# Shaping a nanobody against ribosomal protein uL22

The target is the bacterial large ribosomal subunit protein uL22: MVSAGRAVAKYIKTSPYKMRKVIDLIRGKDVNLALGLLENVEKRSRIYLIRALKSAIASAKQGGKVKQDDLFIWKITADDGPTMRRYKAAAMGRATMIRKRTSHITIELGRTETPKIGKK

The starting binder is a 123-residue nanobody: EVQLVESGGGVVQPGGSLRLSCAASGFIVSDNRMYWYRQAAGIERELIASINQSGRKKYVDSVKGRFTISRDNSENTMYLQMNSLRAEDTGLYYCTAALWPPGGYDGPGEYYWGQGTLVTVSS

The predicted pose of the binder on its target:
């Protein structure tokens, strides 16, 4: 396995469930098509995913021989990150616990290349 | 169920032409990245042409200007028009799709291959 480019974004302050809904729209797409599709999603997911995707593209272009037009999203996942606990002051000296879920996103890019051939 | 069926191979003289077809079922050709590969005896399969979701075509240098990849969405079929054929073009030609299973699948893409169609260029 040789990935053309890769990015990992950790501790994203959006639930994995919300992330996976957006990820499903772009899995397998050419990177330019994916960037365009992301313009129509809700703002928080858009910002995190565009940043991660641009980072993966930059990773692929190190070395100067891979063009962005040749890249597509080979694998993209959202995994559970830590759940953050926050306490918010309430009336009469009480506190309310608020749970904030996080995500880790992994993107691997493929390019127009010979796929792995098992035996010949 | 995903299926790719190549056809159109045969024996042709140098300088001749052939058109290969790849009939697809179980997915939409225009929604996916599609490829043509070839394999000569004793050599690993090599990518020769691709067409992406936007219709953008790419070719390896050895076939540029001679081969044309295309697709017909109404027939759900991809084509390879091969002109000015040479002996070095002899081999088994495969069509290939990179697909992601539906239903929230989060793994890598999977390549699906046809059985291949043989092209022989000889006198």
């Amino acid at each position: 396995m040789v990935s053309a480019g890769r990015a990992v974004a950790k501790y994203i302050k959006t639930s994995p469930y919300k992330m996976r809904k957006v990820i499903d729209l772009i899995r397998g797409k050419d990177v330019n098509l994916a960037l365009g599709l992301l313009e129509n999603v809700e703002k928080r997911s858009r910002i995190y995913l565009i940043r991660a995707l641009k980072s993966a593209i930059a990773s692929a272009k190190q070395g100067g021989k891979v063009k962005q037009d040749d890249l597509f999203i080979w694998k993209i996942t959202a995994d559970d990150g830590p759940t953050m606990r926050r306490y918010k002051a309430a009336a009469m000296g009480r506190a309310t616990m608020i749970r904030k879920r996080t995500s880790h996103i992994t993107i691997e890019l493929g390019r127009t290349e010979t796929p792995k051939i098992g035996k010949k | 169920e995903v299926q790719l069926v190549e056809s159109g191979g045969g024996v042709v003289q140098p300088g001749g032409s052939l058109r290969l077809s790849c009939a697809a079922s179980g997915f939409i050709v225009s929604d996916n990245r599609m490829y043509w590969y070839r394999q000569a005896a004793g050599i690993e399969r090599e990518l020769i042409a691709s067409i992406n979701q936007s219709g953008r075509k790419k070719y390896v240098d050895s076939v540029k200007g001679r081969f044309t990849i295309s697709r017909d969405n109404s027939e759900n079929t991809m084509y390879l028009q091969m002109n000015s054929l040479r002996a070095e073009d002899t081999g088994l030609y495969y069509c290939t799709a990179a697909l992601w299973p539906p239903g929230g699948y989060d793994g890598p893409g999977e390549y699906y291959w046809g059985q291949g169609t043989l092209v022989t260029v000889s006198s």

The site centres on a target strand carrying Phe72 and Trp74. Around it lie the loop from Arg27 to Asp30, the acidic pair Asp69 and Asp70, and a tail that includes Thr112, Pro115 and Ile117. Residues are numbered sequentially along each chain, not by an antibody scheme.

Nothing here is measured in a lab: structures and outcomes alike are computed. Each step mutates the current lead, meaning the best design so far.

## The aromatic patch and the acidic pair

Would Ala98→Leu in CDR3 hurt predicted binding? No, it should help. Alanine has no steady contact, whereas leucine reaches target Phe72 and Trp74, probably filling nonpolar space beside their rings. Binder Tyr111 loses its contact with target Pro115, but Leu98 is carried forward.

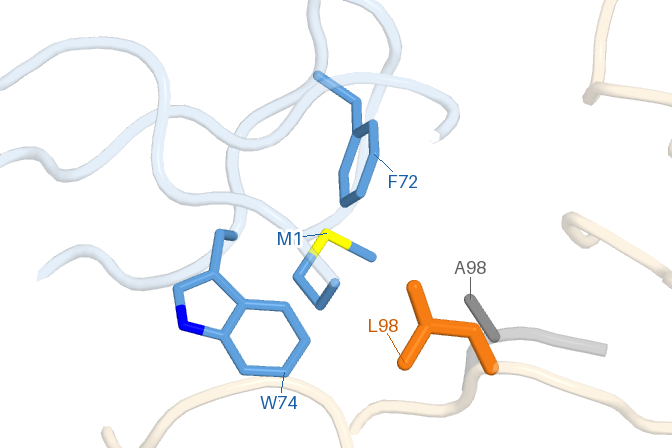
Ala98→Leu is shown with the old side chain gray, the new one orange, and target Met1, Phe72 and Trp74 blue. Each close-up shows one of several predicted models, with close polar atoms joined by dashes; the text follows the consensus of the predictions, so the two can differ.

Is a variant with Arg56→Trp and Tyr59→Trp in CDR2 predicted to be a poorer binder than the current lead? No, it is modelled as a better one. Arg56 rests against target Asp69, while the broad ring of Trp56 covers Asp70 as well. Position 59 has no steady contact before or after, so Trp56 is the likelier contributor, though this step cannot separate them. Both mutations are kept.

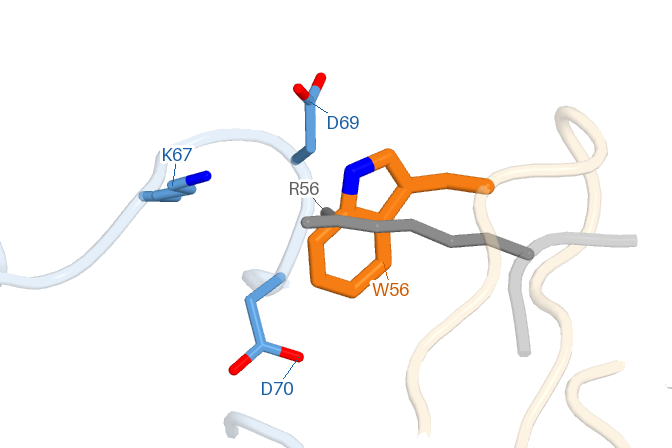
Arg56→Trp appears beside target Lys67, Asp69 and Asp70.

## CDR3 between the target's loop and strand

Is predicted binding tighter or looser after Asp106→Gly? Far looser. Aspartate sits against target Thr77, which glycine only grazes, and the backbone of binder Tyr105 loses its hydrogen bond to target Arg27. Removing the side chain may both cost packing and leave CDR3 too flexible. Asp106 stays.

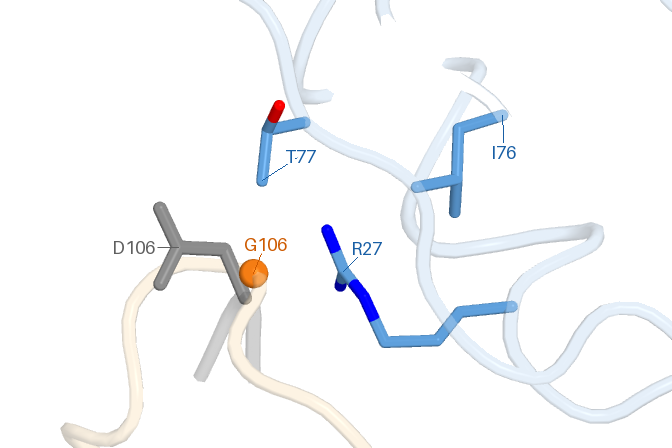
Asp106→Gly is drawn with target Arg27, Ile76 and Thr77.

Suppose someone expects Trp100→Phe to give a better binder: agree or disagree? Disagree; it is predicted to bind worse. Tryptophan lies against target Arg27, Gly28, Phe72 and Trp74, and hydrogen-bonds to the Trp74 backbone. Phenylalanine, smaller and without a ring NH, loses that bond and the Phe72 contact, which plausibly explains the decline. Trp100 is retained.

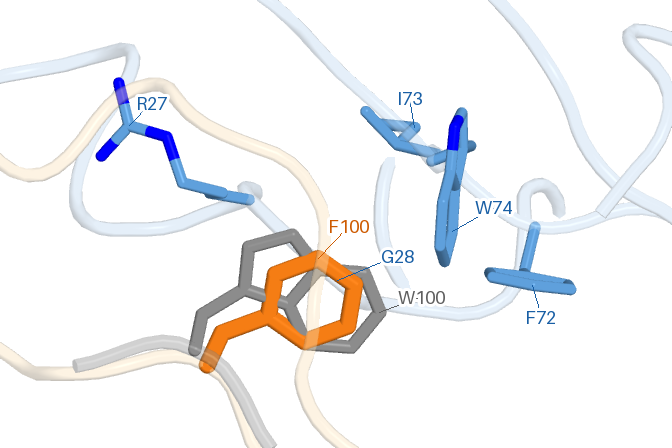
Trp100→Phe is seen among target Arg27, Gly28, Phe72, Ile73 and Trp74.

How does computed binding shift, if at all, with Gly104→Ser? It shifts downward in the prediction. Glycine only brushes target Asp24 and serine has no steady partner, so contacts explain little. The loop may need a backbone shape that glycine adopts more easily. The mutation is dropped.

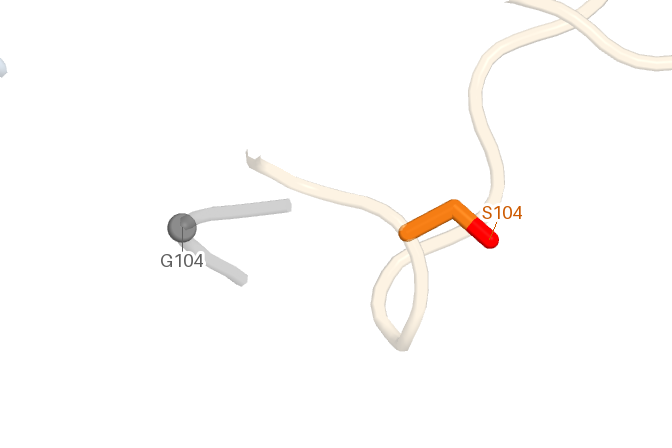
Gly104→Ser is shown with the old binder laid onto the new pose and no target residue near enough to draw.

## Around target Pro115 and Asp70

Would Tyr111→Leu in CDR3 be expected to weaken the binder's hold? No, it should actually strengthen it. Tyrosine leans on target Met1, whereas leucine settles against Pro115. Binder Leu98 now reaches that proline too, and binder Tyr35 gains a hydrogen bond to the backbone of target Thr112. The smaller side chain seems to let a nonpolar cluster close around the proline ring. Leu111 joins the current lead.

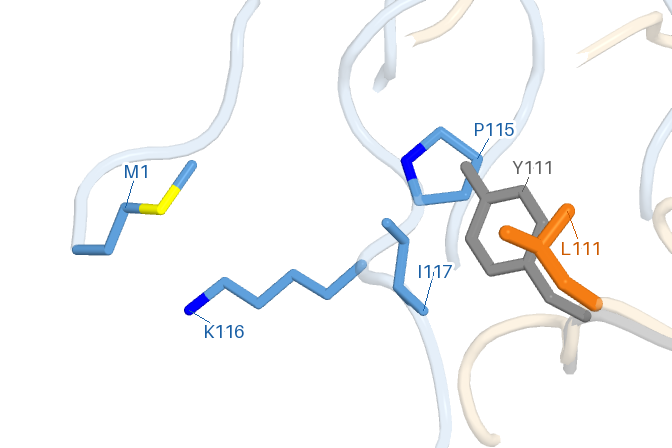
Tyr111→Leu appears with target Met1, Pro115, Lys116 and Ile117.

Do Leu98→Phe and Leu111→Tyr together make a poorer predicted binder? Yes, a far poorer one is expected. Both leucines touch target Pro115, and Leu98 also meets Phe72 and Trp74. The variant cannot be placed reliably on the target, so its contacts are unknown. Crowding by the larger rings is possible, but neither mutation can be singled out. The leucines stay.

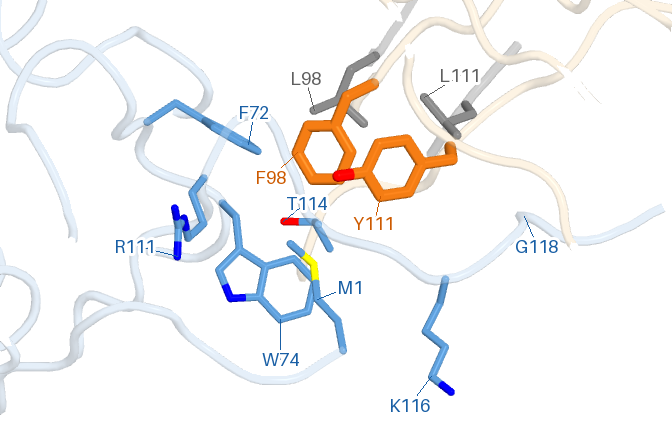
Leu98→Phe and Leu111→Tyr are drawn with target residues including Phe72, Trp74, Thr114 and Lys116.

Should Lys58→Glu in CDR2 give tighter or looser modelled binding? Looser, by prediction. Lysine forms salt bridges with target Asp70 and Glu113 and lies against Thr112. Glutamate gives these up and puts a negative charge near Asp70, so attraction probably turns into repulsion. Lys58 remains.

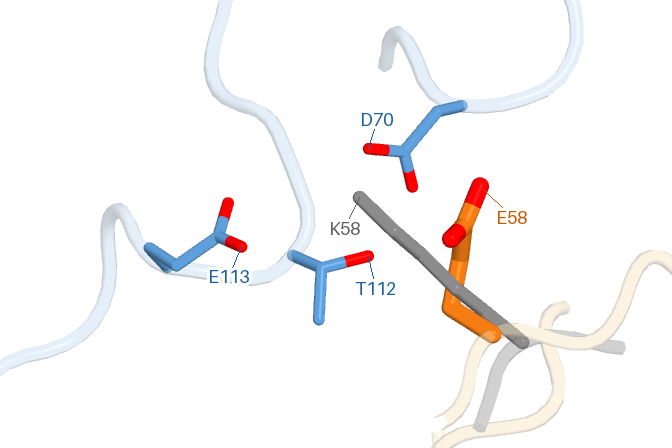
Lys58→Glu is shown near target Asp70, Thr112 and Glu113.

Would you agree that Leu98→Phe with Leu111→Gly should improve on the current lead? The prediction disagrees: binding is far worse. Phe98 keeps the contact with target Pro115 but loses Phe72 and Trp74, while Gly111 has no side chain to hold the proline. The nonpolar cluster appears to come apart, although each mutation's share is unknown. Neither is kept.

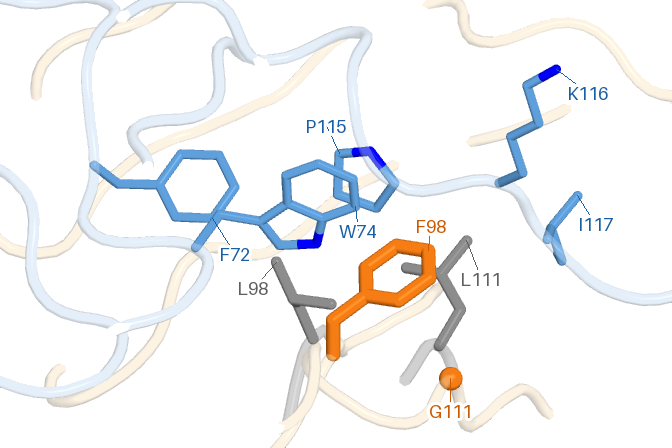
Leu98→Phe and Leu111→Gly appear with target Phe72, Trp74, Pro115, Lys116 and Ile117.

Which way, if any, does predicted binding move with the reversal Trp56→Arg? It moves down. Tryptophan covers target Asp69 and Asp70; arginine still touches Asp69 and forms a salt bridge with Asp70. Meanwhile, binder Arg33 switches its salt bridge from target Asp70 to Asp30. Broad packing here seems worth more than another positive charge, despite the acidic surroundings. This isolates a benefit of Trp56, which stays.

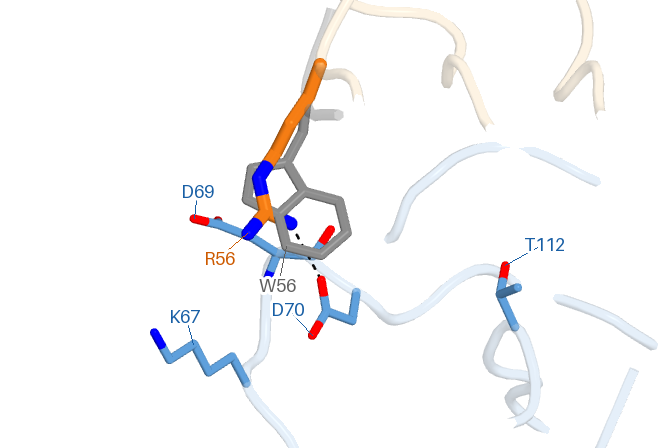
Trp56→Arg is seen beside target Lys67, Asp69, Asp70 and Thr112.

## The CDR1–CDR2 face and the flanks of CDR3

Would Asp31→Ser in CDR1 harm modelled binding? No, it likely has no real effect. Aspartate only skims target Lys29, and serine makes no lasting contact, suggesting that this position contributes little. The current lead is unchanged.

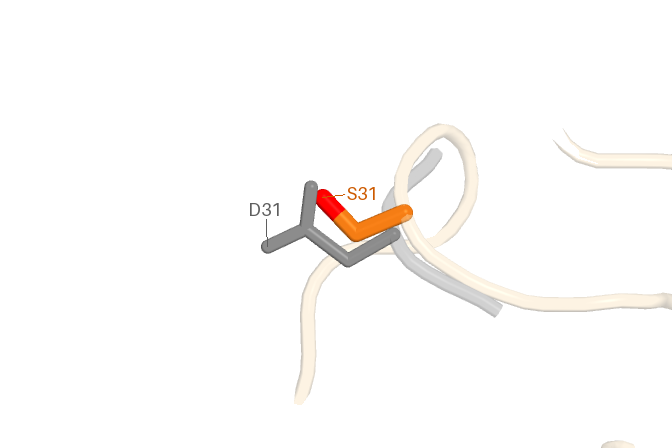
Asp31→Ser is shown with no target residue close enough to draw.

Is the Ser54→Asn variant, in CDR2, expected to bind more poorly than the current lead? Yes, it is predicted to bind much more poorly. Serine hydrogen-bonds to target Asp30, whereas asparagine makes only glancing contact with Asp30 and Leu33. The binder shifts on the target, and its Arg33 loses the salt bridge to target Asp70. The longer amide apparently cannot fit where the small hydroxyl does. Ser54 stays.

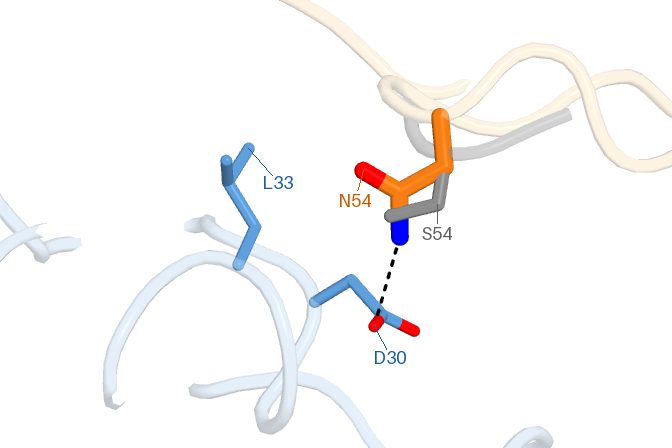
Ser54→Asn is drawn beside target Asp30 and Leu33.

Does Leu111→Trp tighten or loosen computed binding? It loosens it greatly in the model. Tryptophan keeps leucine's contact with target Pro115 and adds Lys116. However, binder Leu98 loses that proline, and binder Tyr35 loses its bond to the target Thr112 backbone. The bulky ring probably disturbs its neighbours, so its extra contact is a poor trade. Leu111 is retained.

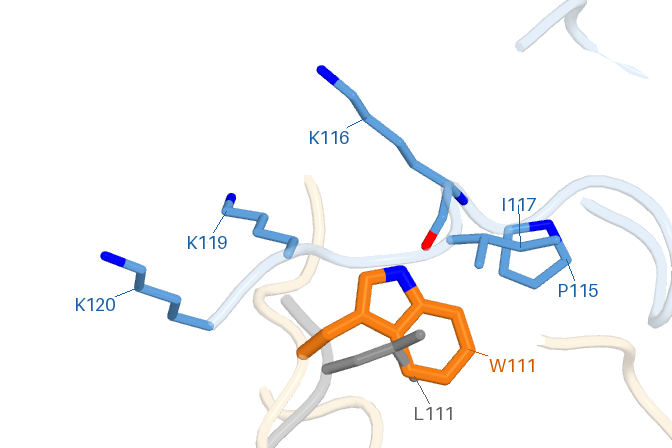
Leu111→Trp appears with target Pro115, Lys116, Ile117, Lys119 and Lys120.

Agree or disagree that Asn52→His in CDR2, together with Leu111→Val, should give a better binder? Disagree; the variant is predicted to bind worse. Asparagine touches target Asp30 and hydrogen-bonds to the Asp69 backbone, while histidine instead meets Asp70 and bonds to Thr112. The shorter valine hardly reaches target Pro115. Either the rearranged polar contacts or the thinner packing could be responsible, and both mutations are dropped.

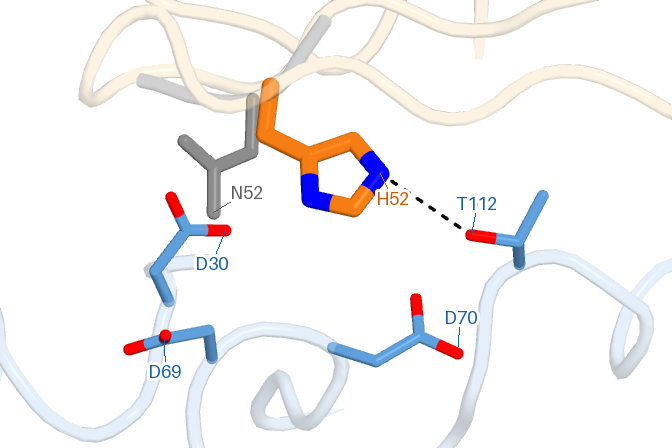
Asn52→His is shown among target Asp30, Asp69, Asp70 and Thr112.

What shift, if any, is predicted for Arg33→Ser in CDR1 combined with Ser54→Gly? Expected binding falls sharply. Arg33 forms a salt bridge with target Asp70, lies on Phe72 and hydrogen-bonds to Thr112, while Ser54 bonds to target Asp30. No trustworthy pose emerges for the variant. Losing these anchors is a plausible cause, but their effects cannot be separated. The current lead stands.

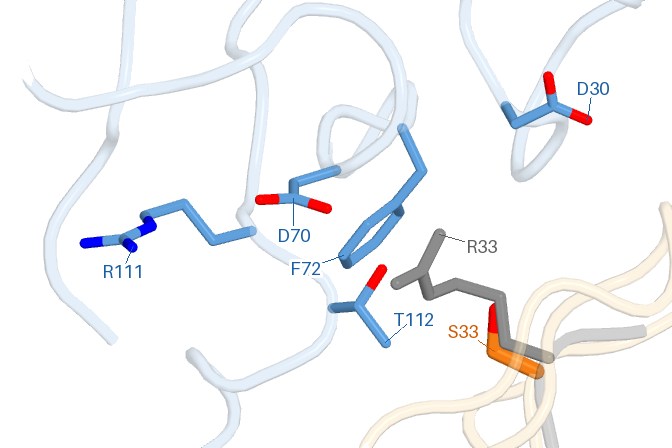
Arg33→Ser is drawn with target Asp30, Asp70, Phe72, Arg111 and Thr112.

Would Gly103→Arg with Pro108→Tyr in CDR3 hurt predicted binding? No, it should stay about the same. Position 103 has no steady contact either way. Tyr108 keeps proline's contact with target Trp74, adds Lys75 and hydrogen-bonds to target Glu108. Losses elsewhere may offset this: binder Leu98 leaves target Trp74, and binder Arg33 loses its bridge to target Asp70. Neither mutation is carried forward.

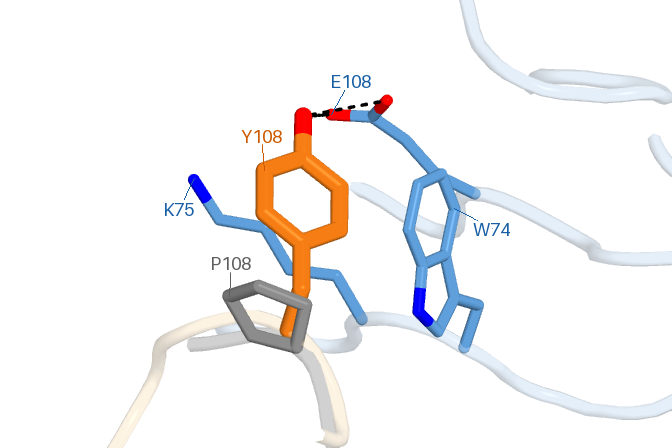
Pro108→Tyr is seen beside target Trp74, Lys75 and Glu108.

## The whole interface

The best design carries Arg56→Trp, Tyr59→Trp, Ala98→Leu and Tyr111→Leu. It is predicted to bind far better than the starting nanobody, with a confidently modelled interface.

Its sequence is: EVQLVESGGGVVQPGGSLRLSCAASGFIVSDNRMYWYRQAAGIERELIASINQSGWKKWVDSVKGRFTISRDNSENTMYLQMNSLRAEDTGLYYCTALLWPPGGYDGPGELYWGQGTLVTVSS

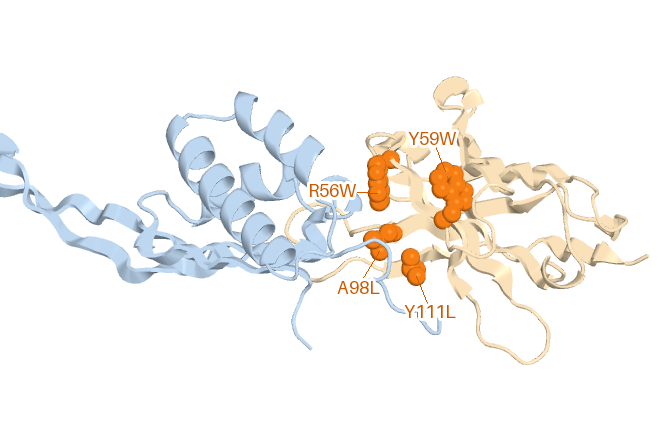
The final complex shows the target in pale blue, the binder in pale orange, and side chains that differ from the start as orange spheres.

The predictions favor a fitted nonpolar core over target Phe72, Trp74 and Pro115. On the binder, that means leucines at 98 and 111, and tryptophan at 100 for both packing and a hydrogen bond to the target's backbone. Gly104 and Asp106 are worth keeping, possibly for the shape of CDR3.

Facing target Asp30, Asp69 and Asp70, they favor a small hydroxyl at binder position 54, a broad ring at 56 and a positive charge at 58. Binder Arg33 and Asn52 belong to this polar network, though neither is changed alone, and Trp59 has no demonstrated role.

The predictions argue against a negative charge at 58, a longer amide at 54, a smaller ring at 100 and bulky aromatics at 111. Phenylalanine at 98 and smaller residues at 111 also look unfavorable, but appear only alongside other mutations. In these models, a new contact tends to help when it leaves the neighbouring anchors in place.